# Reshaping a minibinder against a DUF222 protein

Our target was a DUF222 domain-containing protein from Mycobacteriales: MTGIREALHDRYSQELSTMDRAGYEEMLDQRTAELELQVEQAASAMERTLSSQWLQEHPGQAIGYMEKLGLLQTARQSATEQVLAQLWEGASTSTDEEPAQPRTWTERWDSEEATAPTQEIEDLVTTLWPEEATETRFRVLAGDLLQARDEDGEQLPAGPSDPLATTLRELVEARVAAIAEAVDEK

Our starting design was a minibinder of 66 residues: PSRSEELARRLREQVVAAAPHLSDAGLERAVRELREEKEEYRDDPEIQDELAYLIEFLIIRAVRRR

Predicted structure:
Amino acid sequence: MTGIREALHDRYSQELSTMDRAGYEEMLDQRTAELELQVEQAASAMERTLSSQWLQEHPGQAIGYMEKLGLLQTARQSATEQVLAQLWEGASTSTDEEPAQPRTWTERWDSEEATAPTQEIEDLVTTLWPEEATETRFRVLAGDLLQARDEDGEQLPAGPSDPLATTLRELVEARVAAIAEAVDEK
Amino acid sequence: PSRSEELARRLREQVVAAAPHLSDAGLERAVRELREEKEEYRDDPEIQDELAYLIEFLIIRAVRRR
């Protein structure tokens, strides 16, 4: 499957004669990021359409994770093909939206915006808090917290003796308790 | 990697990719389905641990929506 950056190179390679190599590479990186954003936006729209069609065909049912995964894969593939087809037609699509200020890690880690941790972050959780990580809820929340900090470039604890490790453990433990209360109030 | 490790990794990828896009009812269905899978794999500790992780992952995300 041809990647977006490769497609852009194929489209613009003739312009190397009009700019230096570093400038060309920077232009490709910038355009790749712009097209990847367009793919995400188009995929979201396509996913909503596919989900609505699925629900119409399965009244009274919720889409499960396997069905949702299939719809998301279809939506992303179609969105990528749509964006690349626009590139070859010479049409330019760009976002007119100014970038929103991103939420900080303290807002994201305990929200729907939390991203799942990498393996390195999961390994760090068990290194920093080996006894606490035997509780699965703690392990999941700690992973979300460290992942969000890492995404913002914030310092992560160097080891279990780091005072930062104690501070972050207490945040996670407070959230474990809050989750337990929320589940009980269901 | 063992067959259990590969299955666990694949389950993680599938559930994590789908979770932000599930409705509240979809999250509840996913939790129910994963609990049923825990019974099927009760003799595989690695799969048991992964399924427990994913169940909590989904519960936490459902709570975050409230």

Let's begin with the site. The binder's third helix laid Y53, F57, I60 and V63 along a hydrophobic stretch that included target V140, L141 and I179. Around it, binder D49 and E56 paired with target R139 and R137, while binder R61, R64 and R65 met an acidic patch of target D110, E112 and D144. The other two helices leaned on the region around target Y65, and binder R12 reached target E122.

Every structure and binding outcome here was computed rather than measured. Each mutant was built on, and compared with, the best design so far, which I'll call the incumbent.

## A18P

A18P was predicted to impair binding. In helix 1, the alanine had rested against target Y65 and K68. Proline kept no steady contact, the binder shifted, and its Q14, V15 and H21 lost packing too. Proline lacks the amide hydrogen a helix uses, so local distortion was a plausible cause. The starting design stayed.

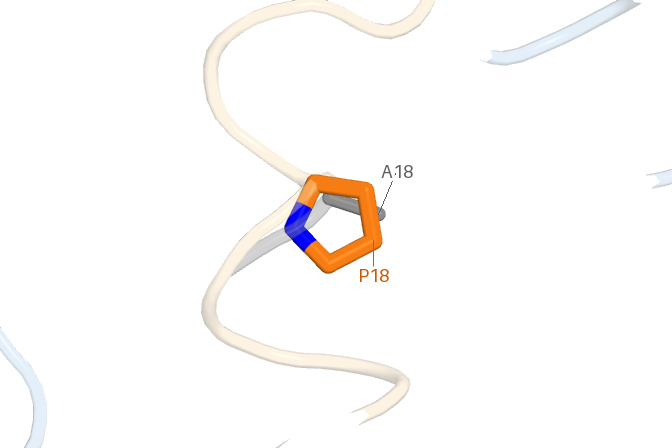
A18P, with no target residue near enough to draw; close-ups show the old side chain in gray, the new in orange and target residues in blue. Here and below, any dashes link polar atoms that lie close in one sampled model; the text follows the consensus of the predictions, so the two can differ.

## E40D/A52E

E40D/A52E was predicted to bind better. In helix 3, A52 had only grazed target T136, whereas the longer glutamate hydrogen-bonded to it. In helix 2, position 40 went from no steady contact to brushing target M66. The binder moved, and its Q14 and V15 lost their packing. The hydrogen bond was a tempting explanation, but neither replacement was tested alone. Both entered the new incumbent.

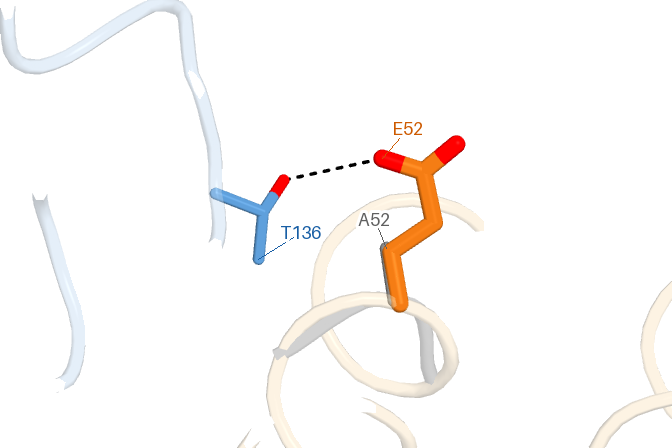
A52E beside target T136.

## R10F

R10F left predicted binding about the same. This helix 1 arginine had only skimmed target Q53, and phenylalanine found no lasting partner as the binder shifted. There was apparently little to lose, and the incumbent stood.

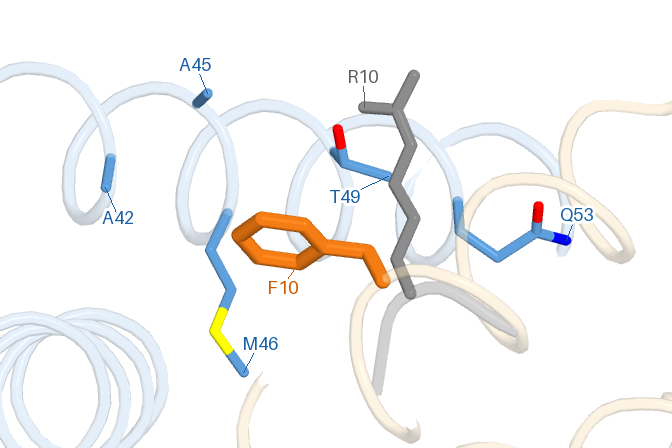
R10F with target A42, A45, M46, T49 and Q53.

## R12E/Y53S

With R12E/Y53S, the modelled interaction got far weaker. Binder R12 had formed a salt bridge with target E122, and binder Y53 had covered target V140. The mutant could not be placed reliably and was dropped. Glutamate could have repelled E122 and serine could have left V140 exposed, but we couldn't separate those effects.

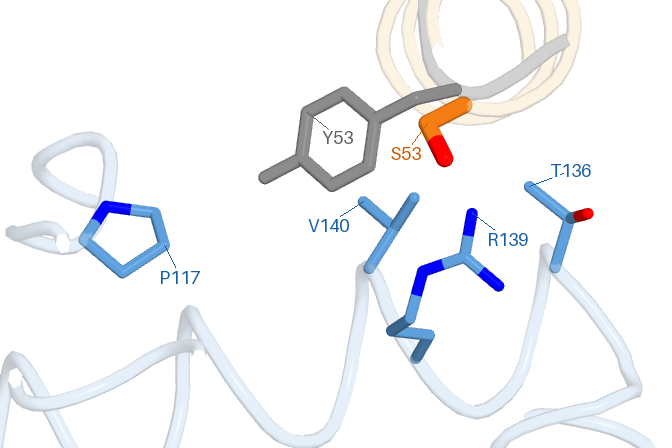
Y53S with target P117, T136, R139 and V140.

## E56R

E56R was computed to be highly unfavorable. From the middle of helix 3, the glutamate had lain against target T136 and R137, pairing with the latter's positive charge. With arginine, no trustworthy complex emerged. This replacement came alone, so the likely reading was that an attraction had become a repulsion. The incumbent kept E56.

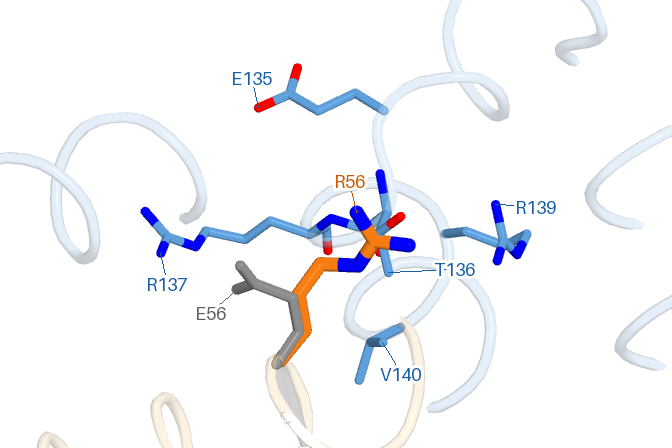
E56R among target E135, T136, R137, R139 and V140.

## R12I/D40L

R12I/D40L was predicted to diminish binding, and was set aside. Isoleucine gave up the salt bridge to target E122, and leucine lost the faint contact with target M66. Neither hydrophobic side chain settled against the target. In the shifted complex, binder R61 gained a hydrogen bond to the backbone of target A114, which apparently did not compensate.

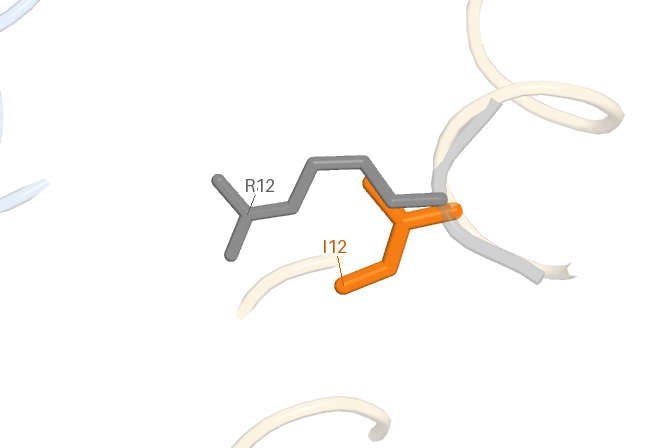
R12I, with no target residue within drawing distance.

## R9I/E56G

R9I/E56G was predicted to bind far worse, leaving the incumbent in place. R9, in helix 1, had merely brushed target Q119, while binder E56 had held the salt bridge to target R137. The mutant had no dependable binding geometry. Glycine removes the charge and tends to loosen helices, making it my suspect, though R9I may have contributed.

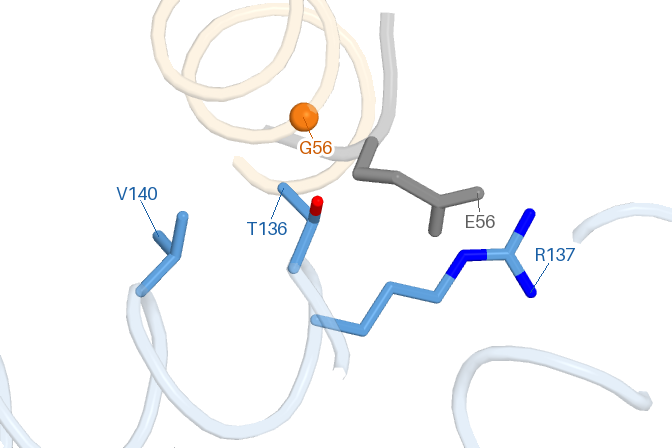
E56G with target T136, R137 and V140.

## E56F/F57H

E56F/F57H was predicted to impair binding severely and was discarded. Phenylalanine could not replace the charge pairing between binder E56 and target R137. Next door, histidine put a more polar ring where F57 had lightly touched target V140. With no credible arrangement for the mutant, either explanation remained an inference.

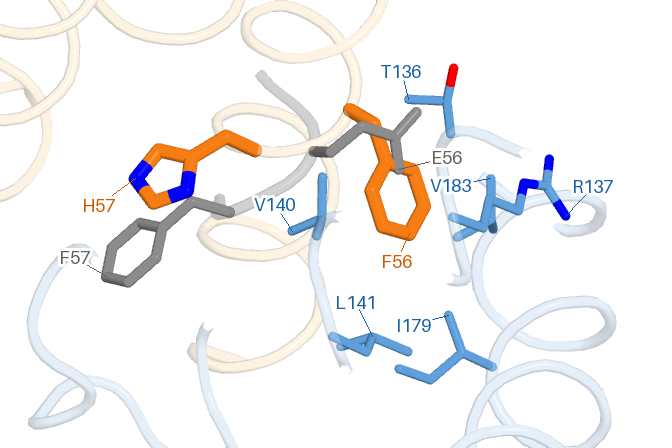
E56F/F57H with target T136, R137, V140, L141, I179 and V183.

## R10M

R10M was computed to be roughly neutral, so the incumbent remained. The binder shifted, its glancing contact with target Q53 disappeared, and methionine made no steady one instead. A flexible hydrophobic chain seemed to offer no more here than an aromatic ring had.

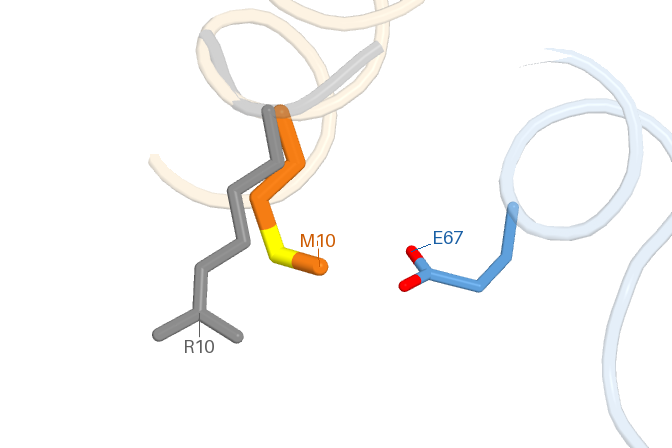
R10M near target E67.

## R12K/E56R

The modelled interaction became much weaker with R12K/E56R, which went no further. Lysine preserved the positive charge that had paired with target E122, but arginine reversed the charge facing target R137, and the binder's placement became uncertain. Since E56R alone had done similar damage, we learned little about the lysine.

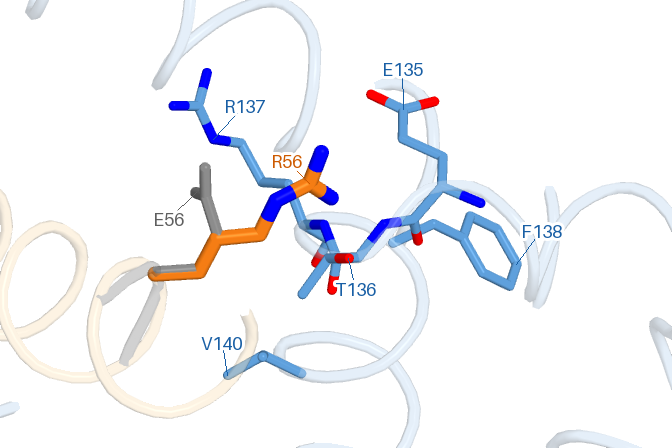
E56R with target E135, T136, R137, F138 and V140.

## R29L

R29L made no clear difference to predicted binding and was not kept. In the starting design, this helix 2 arginine had paired with target E67, but in the incumbent it already lacked a steady partner. Leucine found none either, although the binder moved.

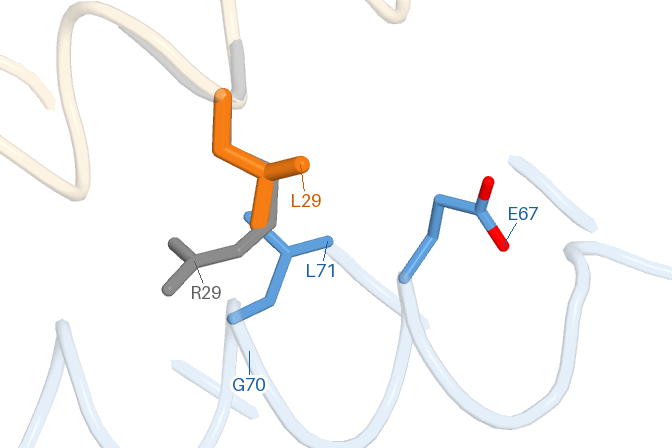
R29L near target E67, G70 and L71.

## A18Y/Y53M

A18Y/Y53M was computed to be unfavorable, and the incumbent held. Binder A18 by then sat against target E81, a contact the bulky tyrosine lost as the complex shifted. Methionine at 53 still packed against target V140 and also reached T136. The cost could have come from enlarging the alanine, losing the ring at 53, or both.

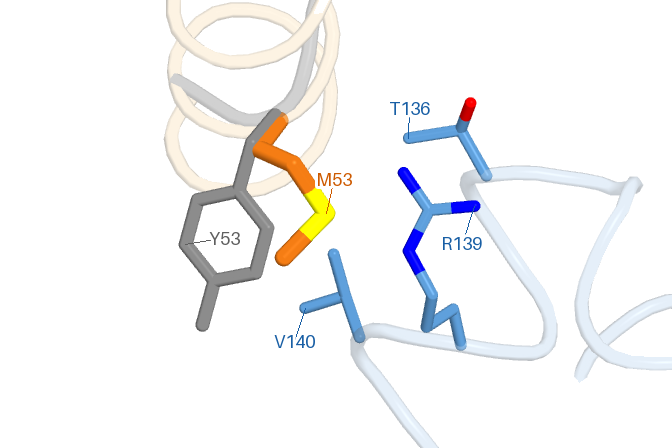
Y53M with target T136, R139 and V140.

## Y53E

Y53E was predicted to diminish binding sharply. Tyrosine had rested on target V140, and with glutamate no convincing complex formed. You might have expected nearby target R139 to welcome an acid, but the result suggested that covering the nonpolar valine mattered more. The tyrosine stayed.

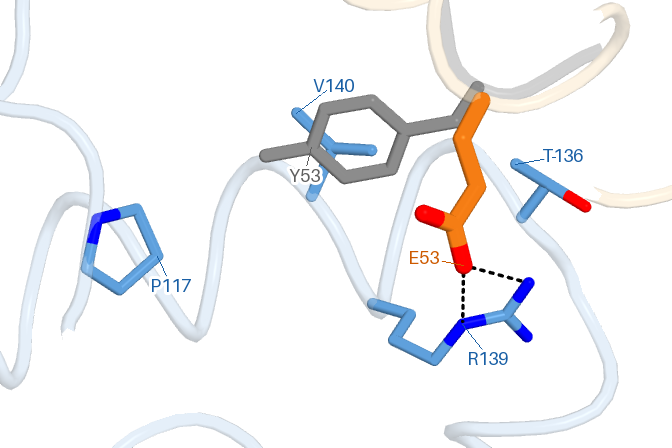
Y53E with target P117, T136, R139 and V140.

## E6P/D40N

With E6P/D40N, the modelled interaction was essentially unchanged, and neither replacement was retained. Near the start of helix 1, E6 had no regular partner, and proline just grazed target H58 in the shifted complex. Asparagine at 40 lost the light touch on target M66. Both positions appeared peripheral.

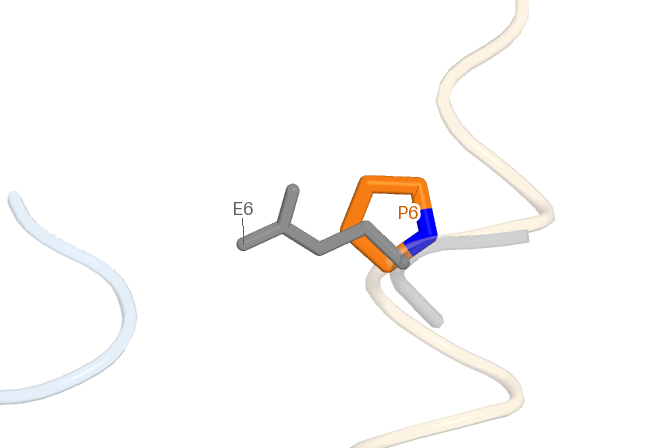
E6P, with no target residue close enough to show.

## R10A/L11M

R10A/L11M was predicted to bind about as well as the incumbent, which kept its place. As the binder moved, alanine lost the marginal contact with target Q53, while methionine packed against target M66, which L11 had not done. So an added contact did not guarantee a predicted gain.

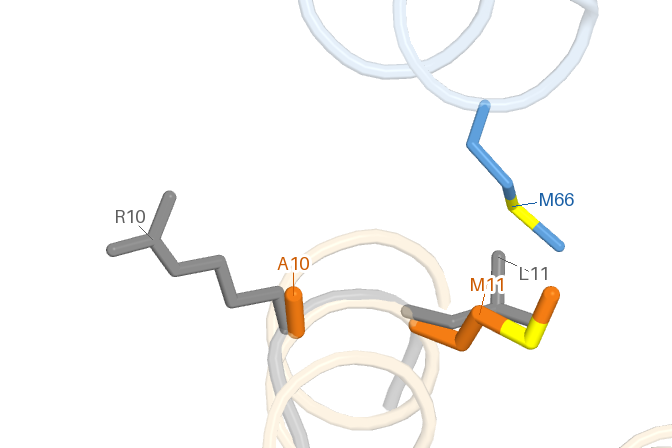
R10A/L11M beside target M66.

## E56D

E56D was predicted to improve binding. Aspartate, one methylene shorter than glutamate, kept the packing against target T136 and R137 and the salt bridge to R137. It also added hydrogen bonds to T136 and the backbone of R137.

The binder resettled, bringing its Y53 against target T136 and R139 and its F57 against target A116. In exchange, binder E52 lost its hydrogen bond to T136, and binder R65 its salt bridge to target E112. The shorter acid probably let helix 3 sit more snugly while preserving the charge. This mutant became the incumbent.

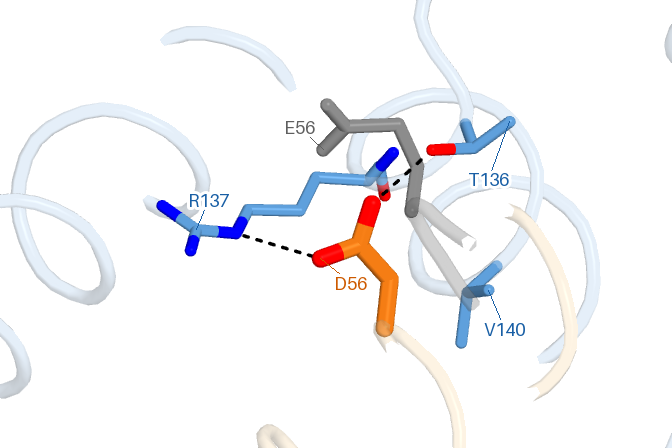
E56D with target T136, R137 and V140.

## E33V/R64N

E33V/R64N was predicted to boost binding greatly, and both replacements were kept. Near the end of helix 3, R64 had formed salt bridges with target D110 and D144 and a hydrogen bond to the backbone of target W109. Asparagine gave those up, stayed against target D110 and S111, and hydrogen-bonded to target R175 and the backbone of S111. In helix 2, position 33 went from no steady contact to a light touch on target L69, and the binder shifted.

A compact, neutral amide may have suited a spot that held an arginine as well as acids. Still, no mutant separated it from E33V, so the credit belonged to the pair.

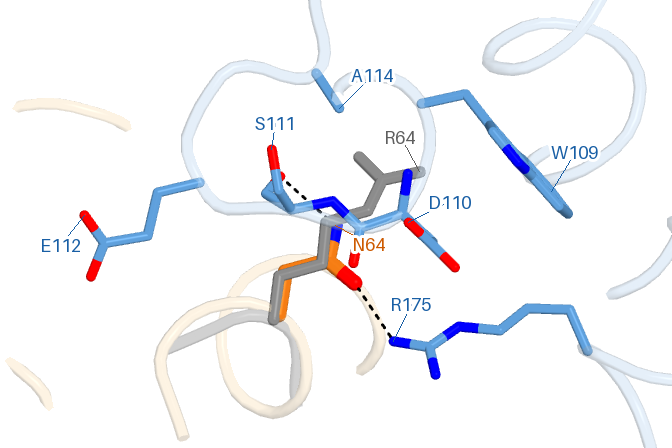
R64N with target W109, D110, S111, E112, A114 and R175.

## E33V/E40D/A52E/E56D/R64N together

That last incumbent was the best design overall, predicted to bind far better than the start, with a confidently modelled interface. Here is its sequence: PSRSEELARRLREQVVAAAPHLSDAGLERAVRVLREEKEDYRDDPEIQDELEYLIDFLIIRAVNRR

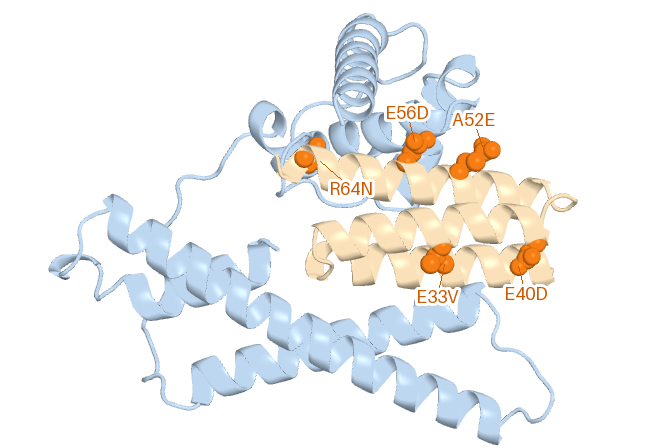
The final complex, with the target in pale blue, the binder in pale orange and the E33V/E40D/A52E/E56D/R64N side chains as orange spheres.

So what did this target want? The predictions favored an interface carried by binder helix 3. At 56 they favored an acid facing target T136 and R137, with aspartate ahead of glutamate. At 53 they favored tyrosine over target V140. Binder F57, I60 and V63 continued that hydrophobic strip toward target I179 and A182, though none was tested alone.

Around the strip, the best model paired binder R12, D49 and R61 with the opposite charges of target E122, R139 and D144. It also placed glutamate at 52 against target T136, and a small amide at 64 between target S111 and R175, each supported only as part of a double replacement. Binder positions 10 and 29 tolerated the changes tried, without predicted benefit.

The predictions argued against proline at 18, and against glutamate at 53. Mutants that lost the positive charge at 12 also fared worse, though always alongside another replacement. Above all, they argued against giving up the negative charge at 56, since every mutant that did so was predicted to bind far worse.